# Mutating a minibinder against a Bacillota cytoplasmic protein

The surface this binder covers is made of loops rich in tryptophan and small polar residues, with helices alongside them. It belongs to a cytoplasmic protein from Bacillota, possibly to one domain of it. Every structure and binding outcome here comes from computer prediction, not from measurement.

Target sequence: MAEYQNRQELILEISKRAKLFIEEFNDINEKDKDRLIDGVDRTPTQMIAYQLGWMNLILDWENQEQQGDIVITPTPDYKWNNLGGLYDSFYKQYEEYTLKELCTMFIKAEEQIIQLINKYTDIELFQQGGRKWSSSTPSNWPIWKWIHINTVAPFKSFRTKIRKWKKLQQVECNY

Starting binder, 79 residues: MEELIVKFLREFYRDFDEMSAEEMIRRLRELYIRVRDAMSDEELEREVRRLAKEKVGMNPYVLEQLVDLLELVEKSFHQ

Predicted complex (target, then binder):
């Protein structure tokens, strides 16, 4: 499990894995962006929508708290033990965009996450209790861990997933 | 043993949003006591991760919180 010595290590890892993930979409034809392939649980569009959904949700938790609102995580409408509806809402939100547009949105969301990281003090980022929203579940994760699980971790695992999708697509296209 | 862990994981996931931290720790202590003679802490964590994904479909947000609390419980039994 990665543990960061400072925010620069976290930012570097986010940037590195974000680049590796999003570049995998450069050789995917727009006509195939919504193709679901047996053996992979999401389409290329949905893989980017998942990342956008989570990154934007983190940004929204922070914005709500800064506005003085009480943040209910993940949202008032969805619970942690049943995220299917939340994921469906992400997929619906982004279904009409091209891959090029989604990649541009992804890069902007990543920049906003890095800007958010740099707005916290080291204490807020690395110690428990930095925000009320980050203390919303019993594990009481520090903010860096909420960011890690919503960026660094899925950027790597979804890179594997899109590479699998591309490999399996080649097999199906040769029928 | 696998059946015991899967049952625990299903119930933990089902109840996750309604449990206090104290209740989660209590359930994890009960699980740990029942399995500690049969597997090491590392083996238990590995099996919990595998079974949560393969048999329960537990999302990573709940799974990582569960494992963090399990590690806390494991440490409490060693000092």
């Amino acid at each position: 499990m990665a543990e960061y010595q400072n925010r620069q290590e976290l930012i570097l890892e986010i940037s590195k894995r974000a680049k590796l993930f999003i570049e995998e979409f450069n050789d995917i034809n727009e006509k195939d962006k919504d193709r679901l392939i047996d053996g992979v649980d999401r389409t290329p569009t949905q893989m980017i929508a998942y990342q956008l959904g989570w990154m934007n949700l983190i940004l929204d938790w922070e914005n709500q708290e800064q506005q003085g609102d009480i943040v209910i995580t993940p949202t008032p409408d969805y619970k942690w033990n049943n995220l299917g509806g939340l994921y469906d809402s992400f997929y619906k939100q982004y279904e009409e965009y091209t891959l090029k547009e989604l990649c541009t949105m992804f890069i902007k969301a990543e920049e906003q996450i890095i800007q958010l990281i740099n707005k916290y003090t080291d204490i807020e980022l690395f110690q428990q209790g930095g925000r009320k929203w980050s203390s919303s579940t019993p594990s009481n994760w520090p903010i860096w861990k909420w960011i890690h699980i919503n960026t660094v971790a899925p950027f790597k695992s979804f890179r594997t997933k899109i590479r699998k999708w591309k490999k399996l697509q080649q097999v199906e296209c040769n029928y | 043993m696998e059946e015991l862990i899967v049952k625990f994981l299903r119930e933990f996931y089902r109840d996750f949003d309604e449990m206090s931290a104290e209740e989660m720790i209590r359930r994890l202590r009960e699980l740990y006591i029942r399995v500690r003679d049969a597997m090491s802490d590392e083996e238990l964590e590995r099996e919990v991760r595998r079974l949560a994904k393969e048999k329960v479909g537990m999302n990573p947000y709940v799974l990582e919180q569960l494992v963090d609390l399990l590690e806390l419980v494991e440490k409490s039994f060693h000092q």

In the starting model, the binder's helix 1 lies along the target's K79, W80 and N81 loop, and helix 2 meets target P138. Helix 4 runs from target W54 and N150 across to S139, W141 and K145. Each mutant is made from the best design so far, the incumbent, and compared with it. Mutations always refer to the binder.

1. In helix 1, R14 hydrogen bonds to target N81 through its backbone and F16 packs on target W80, while P60 in helix 4 only grazes target I149. How would a mutant carrying R14K, F16L and P60S fare? Result: likely far worse than the incumbent. K14 keeps the backbone bond, L16 touches W80 and N81, and S60 stays marginal. Binder D17, though, loses its hold on W80 and N81. Replacing the aromatic ring may unsettle this patch, but no mutation is isolated.

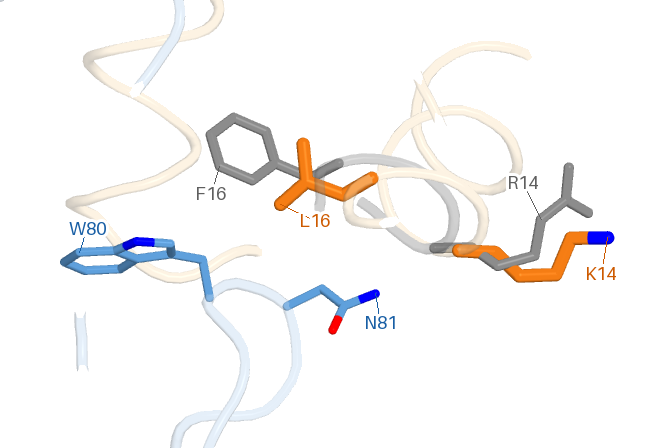
F16L and R14K beside target W80 and N81, with old side chains in gray, new ones in orange and target residues in blue. Here and below, any dashes link polar atoms that lie close in one sampled model; the description keeps to bonds found in a majority of the models.

2. Binder Y13 packs on target N81 and, like R14, bonds to it through the backbone, while F16 rests on target W80. What do Y13H, R14Y and F16W do to affinity? Result: they are predicted to reduce it sharply. All the new residues keep the old contacts, and binder Q65 loses its hydrogen bond to target S139. That small change hardly explains so large a drop.

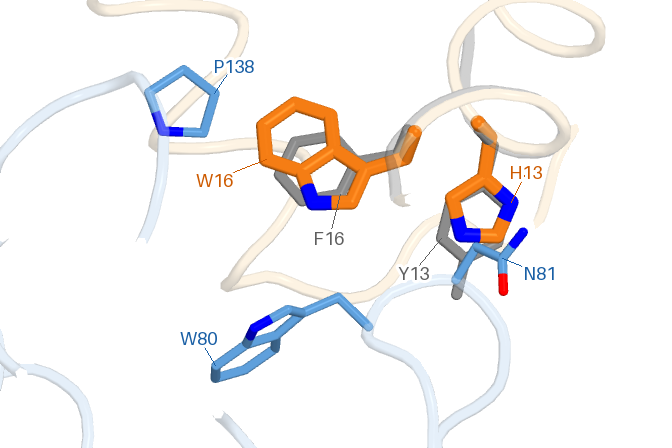
Y13H and F16W with target W80, N81 and P138.

3. D17, in helix 1, packs on target K79 and W80 and hydrogen bonds to the backbone of W80 and N81. Is D17N expected to keep, gain or lose binding? Result: likely to keep it about level, so the incumbent stays. N17 still packs on K79 and bonds to N81, which suggests that a neutral amide serves as well as the acid here.

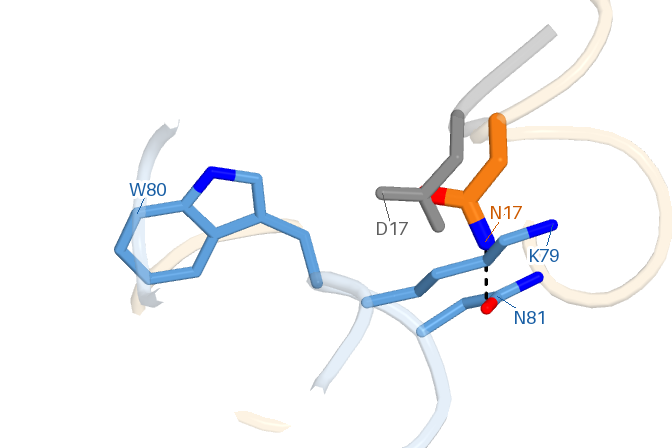
D17N with target K79, W80 and N81.

4. In helix 4, Y61 sits among target W54, W80, I149 and N150, hydrogen bonding to W54 and N150. Q65 bonds to target T137 and S139 and packs on W141. How would Y61H and Q65D fare together with D17N, at the K79 loop? Result: likely better, and all three are carried forward. H61 keeps the N150 bond and packs on both tryptophans. D65 bonds to the side chain and backbone of S139, and both D65 and binder L69 touch target P138. Since D17N alone is neutral, the shorter residues at 61 and 65 may seat helix 4 more snugly, though their shares cannot be separated.

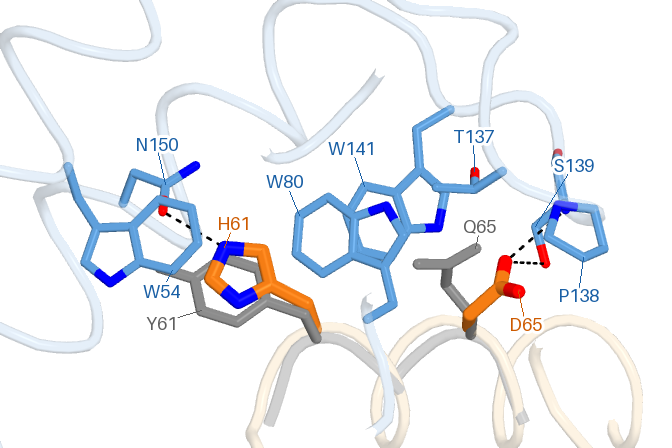
Y61H and Q65D among target W54, W80, T137, P138, S139, W141 and N150.

5. S20 lies in the loop after helix 1 and has no lasting contact with the target. What does S20T do to affinity? Result: a large predicted reduction. T20 makes no steady contact either, and binder F16 picks up target P138, so the contacts do not account for the loss. The branched side chain might disturb the turn between the helices.

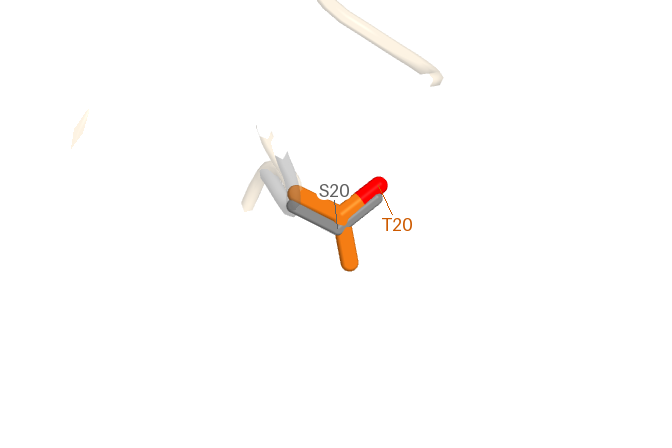
S20T, with no target residue near enough to draw.

6. Binder F16 packs on target W80, N17 holds target K79 and N81, and H61 sits against target W54, W80 and I149 while bonding to N150. Should F16Q, N17H and H61S keep, gain or lose binding? Result: likely to lose a great deal. The mutant cannot be placed reliably on the target, so there are no new contacts to read. Removing the rings on both sides of W80 is a plausible cause, though N17H may contribute.

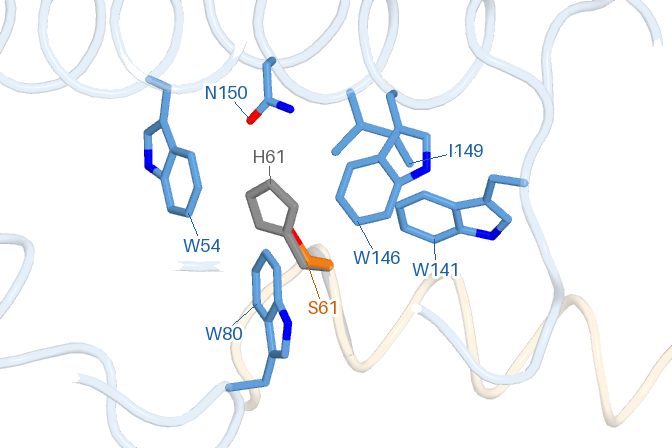
H61S, laid onto the incumbent's pose, with target W54, W80, W141, W146, I149 and N150.

7. D68, in helix 4, packs on target S139, hydrogen bonds to W141 and forms a salt bridge with K145. How would the binder fare with D68Q? Result: likely far worse. Q68 hydrogen bonds to W141, K145 and the S139 backbone, but the salt bridge is gone and binder L69 leaves target P138. With polar partners still satisfied, the longer side chain may simply fit this spot poorly.

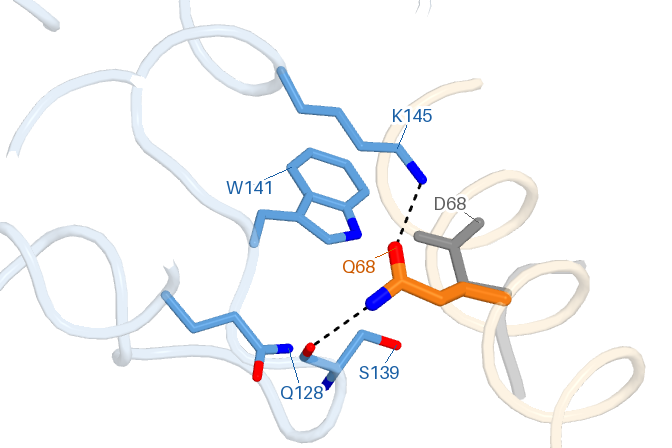
D68Q with target Q128, S139, W141 and K145.

8. E74, further along helix 4, does not steadily touch the target. What does E74M do to affinity? Result: it is predicted to leave it about the same, and is not kept. M74 also stays clear, while target P138 trades binder L69 for F16. This position probably has little say in binding.

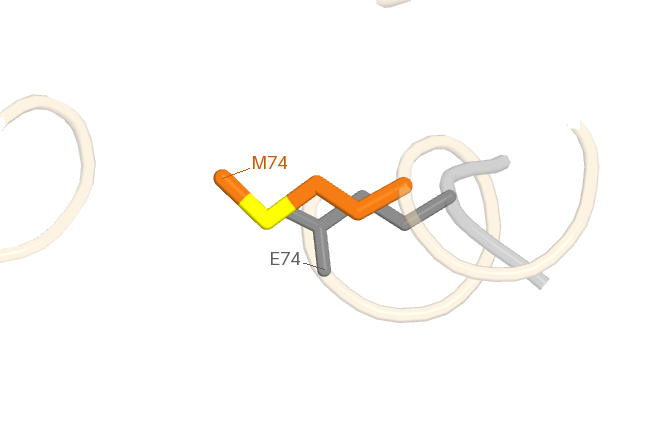
E74M, with no target residue within drawing range.

9. Binder D68 has polar partners in target W141 and K145. Is D68L expected to keep, gain or lose binding? Result: likely to lose it heavily. L68 only packs on target S139, and binder L69 again leaves P138. Leucine cannot accept hydrogen bonds, so it probably leaves the tryptophan NH and the lysine amine unsatisfied.

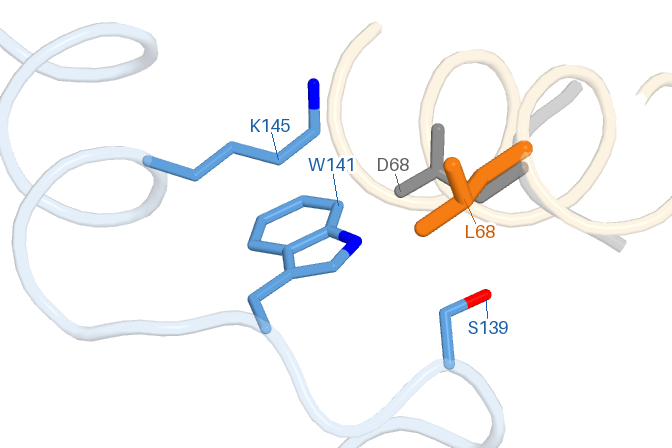
D68L with target S139, W141 and K145.

10. M24 in helix 2 packs on target P138, H61 occupies the pocket by target W54 and N150, and D65 bonds to target S139. How would M24V, H61I and D65Y fare? Result: likely far worse, with no dependable bound arrangement. Isoleucine cannot make the N150 bond, and tyrosine may be too bulky beside S139, but the blame cannot be assigned.

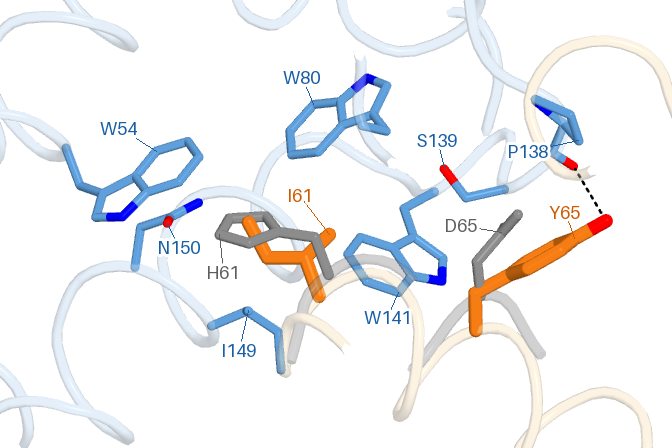
H61I and D65Y among target W54, W80, P138, S139, W141, I149 and N150.

11. N59, in the loop before helix 4, hydrogen bonds to the backbone of target W80 and packs on L83. What does N59S do to affinity? Result: it is predicted to reduce it. S59 keeps both contacts, and target P138 swaps binder L69 for F16, as it does in the neutral E74M mutant. The contacts offer no clear reason, though serine may fill the space less well.

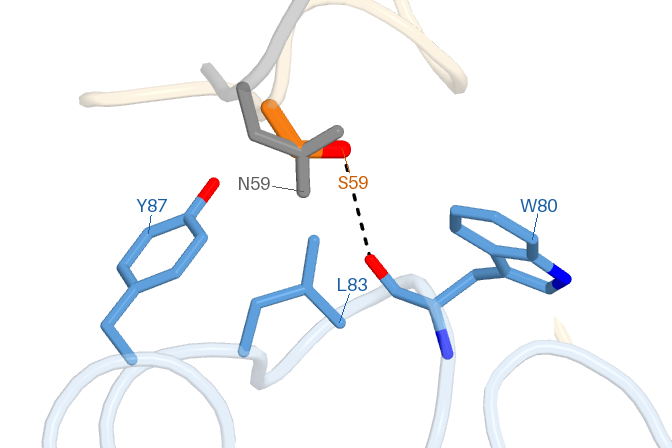
N59S with target W80, L83 and Y87.

12. Binder Y13 lies on target N81, E64 in helix 4 packs on target W141 and I149, and D68 bonds to W141 and K145. Should Y13F, E64D and D68N keep, gain or lose binding? Result: likely to lose much of it. The prediction settles on no trustworthy complex. Each swap looks conservative, yet together they remove a hydroxyl, shorten a packing side chain and neutralise a charge, and any of these could matter.

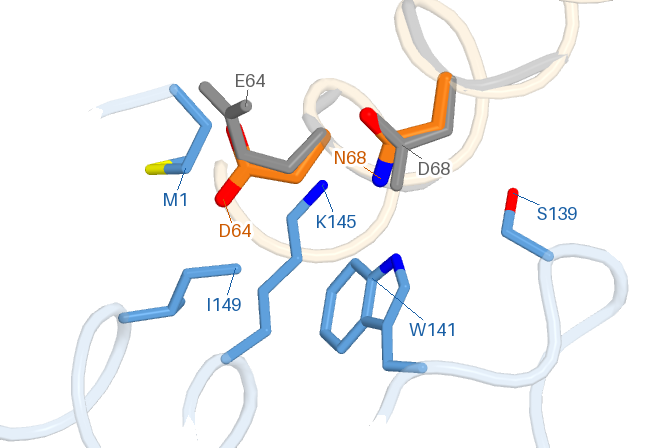
D68N and E64D, laid onto the incumbent's pose, with target M1, S139, W141, K145 and I149.

13. Binder M24 rests its long side chain on target P138. How would the binder fare with M24A alone? Result: likely better, making this the incumbent. A24 scarcely reaches P138, but binder F16 now packs on target T137 and P138, and D65 gains a hydrogen bond to T137. Trimming the methionine seems to let this target loop settle closer against the binder.

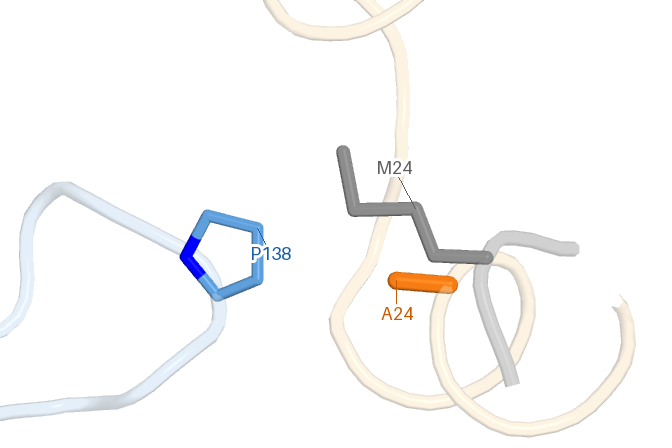
M24A beside target P138.

14. Binder D68 bonds to target W141 and pairs with K145, while L72 and S76, later in helix 4, make no steady contact. What do D68S, L72E and S76A do to affinity? Result: they are predicted to raise it, and all three are kept. S68 hydrogen bonds to both W141 and K145, E72 brushes target Q128 and S139, and A76 stays clear. Binder D65 gives up its own backbone bond to S139. A short polar residue can evidently work at 68 without a salt bridge, perhaps helped by the new charge at 72, but no single mutation can take the credit.

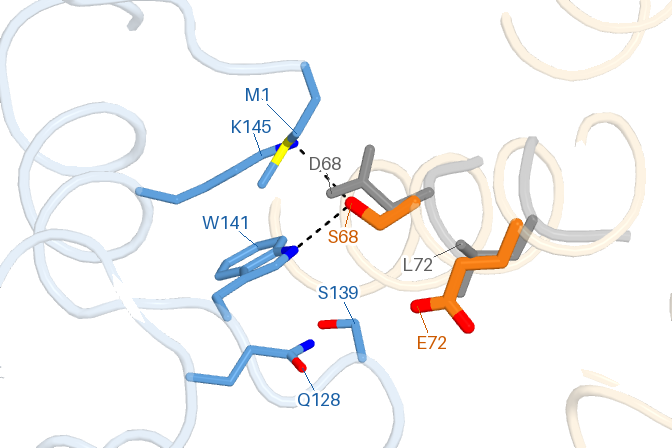
D68S and L72E with target M1, Q128, S139, W141 and K145.

15. Binder R14 bonds to target N81 through its backbone, A24 just skims target P138, and E64 packs on target W141 and I149. Are R14N, A24M and E64A expected to keep, gain or lose binding? Result: likely to lose a lot. N14 keeps the backbone bond, but A64 no longer reaches I149. M24 returns to P138 and binder F16 loses T137 and P138, which fits the idea that methionine gets in the way, although the other mutations may add to the loss.

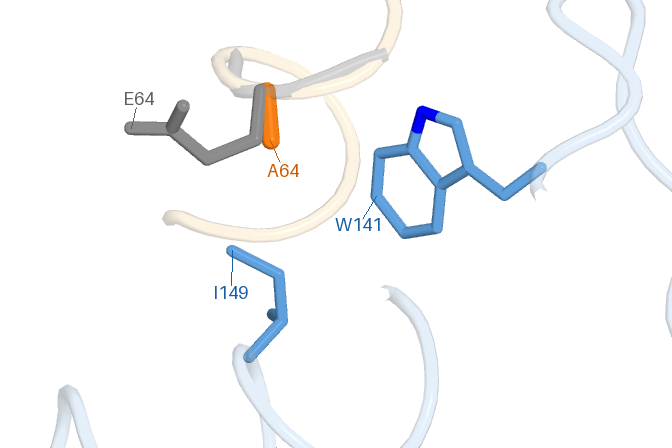
E64A with target W141 and I149.

16. Binder H61 packs on target W54 and W80 and bonds to N150, D65 bonds to target T137 and S139, and E71 in helix 4 has no steady partner. How would H61Q, D65Q and E71R fare? Result: likely worse. Q61 keeps the N150 bond and adds target L83, Q65 spreads onto target W141 and W146, and R71 stays off the target. Q65 no longer bonds to the S139 backbone, which may matter, as may the missing ring at 61. Touching more residues does not guarantee a better prediction.

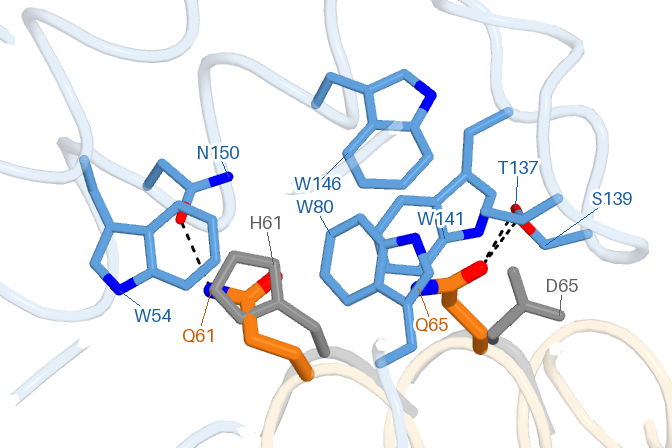
H61Q and D65Q among target W54, W80, T137, S139, W141, W146 and N150.

The best design overall is mutant 14, which carries D17N, M24A, Y61H, Q65D, D68S, L72E and S76A. It is predicted to bind far better than the starting binder, with a confidently modelled interface.

Final sequence: MEELIVKFLREFYRDFNEMSAEEAIRRLRELYIRVRDAMSDEELEREVRRLAKEKVGMNPHVLEDLVSLLEEVEKAFHQ

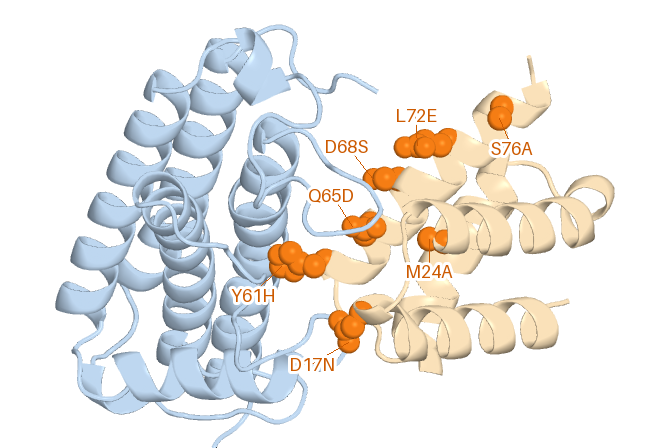
The final complex, with the target in pale blue, the binder in pale orange and side chains that differ from the start as orange spheres.

What does this target want? Around target W80 and N81, the predictions favor phenylalanine at binder position 16, aspartate or asparagine at 17, and asparagine over serine at 59, supported by Y13, the backbone of R14 and V62. At 61 they favor histidine, a compact ring that packs between target W54 and W80 while bonding to N150.

Along the target's T137 to W141 loop, the predictions favor small side chains: alanine at binder position 24, leaving room for F16, A21 and L69 around target P138, and aspartate at 65 to bond with T137 and S139. Position 68 suits a short hydrogen-bonding residue facing target W141 and K145, and E64 supplies the reach to target I149. The preferences at 16, 61, 64 and 65 rest on combined mutations and are less certain.

The predictions argue against glutamine or leucine at 68, methionine at 24, and threonine at 20, even though that loop position makes no steady contact with the target.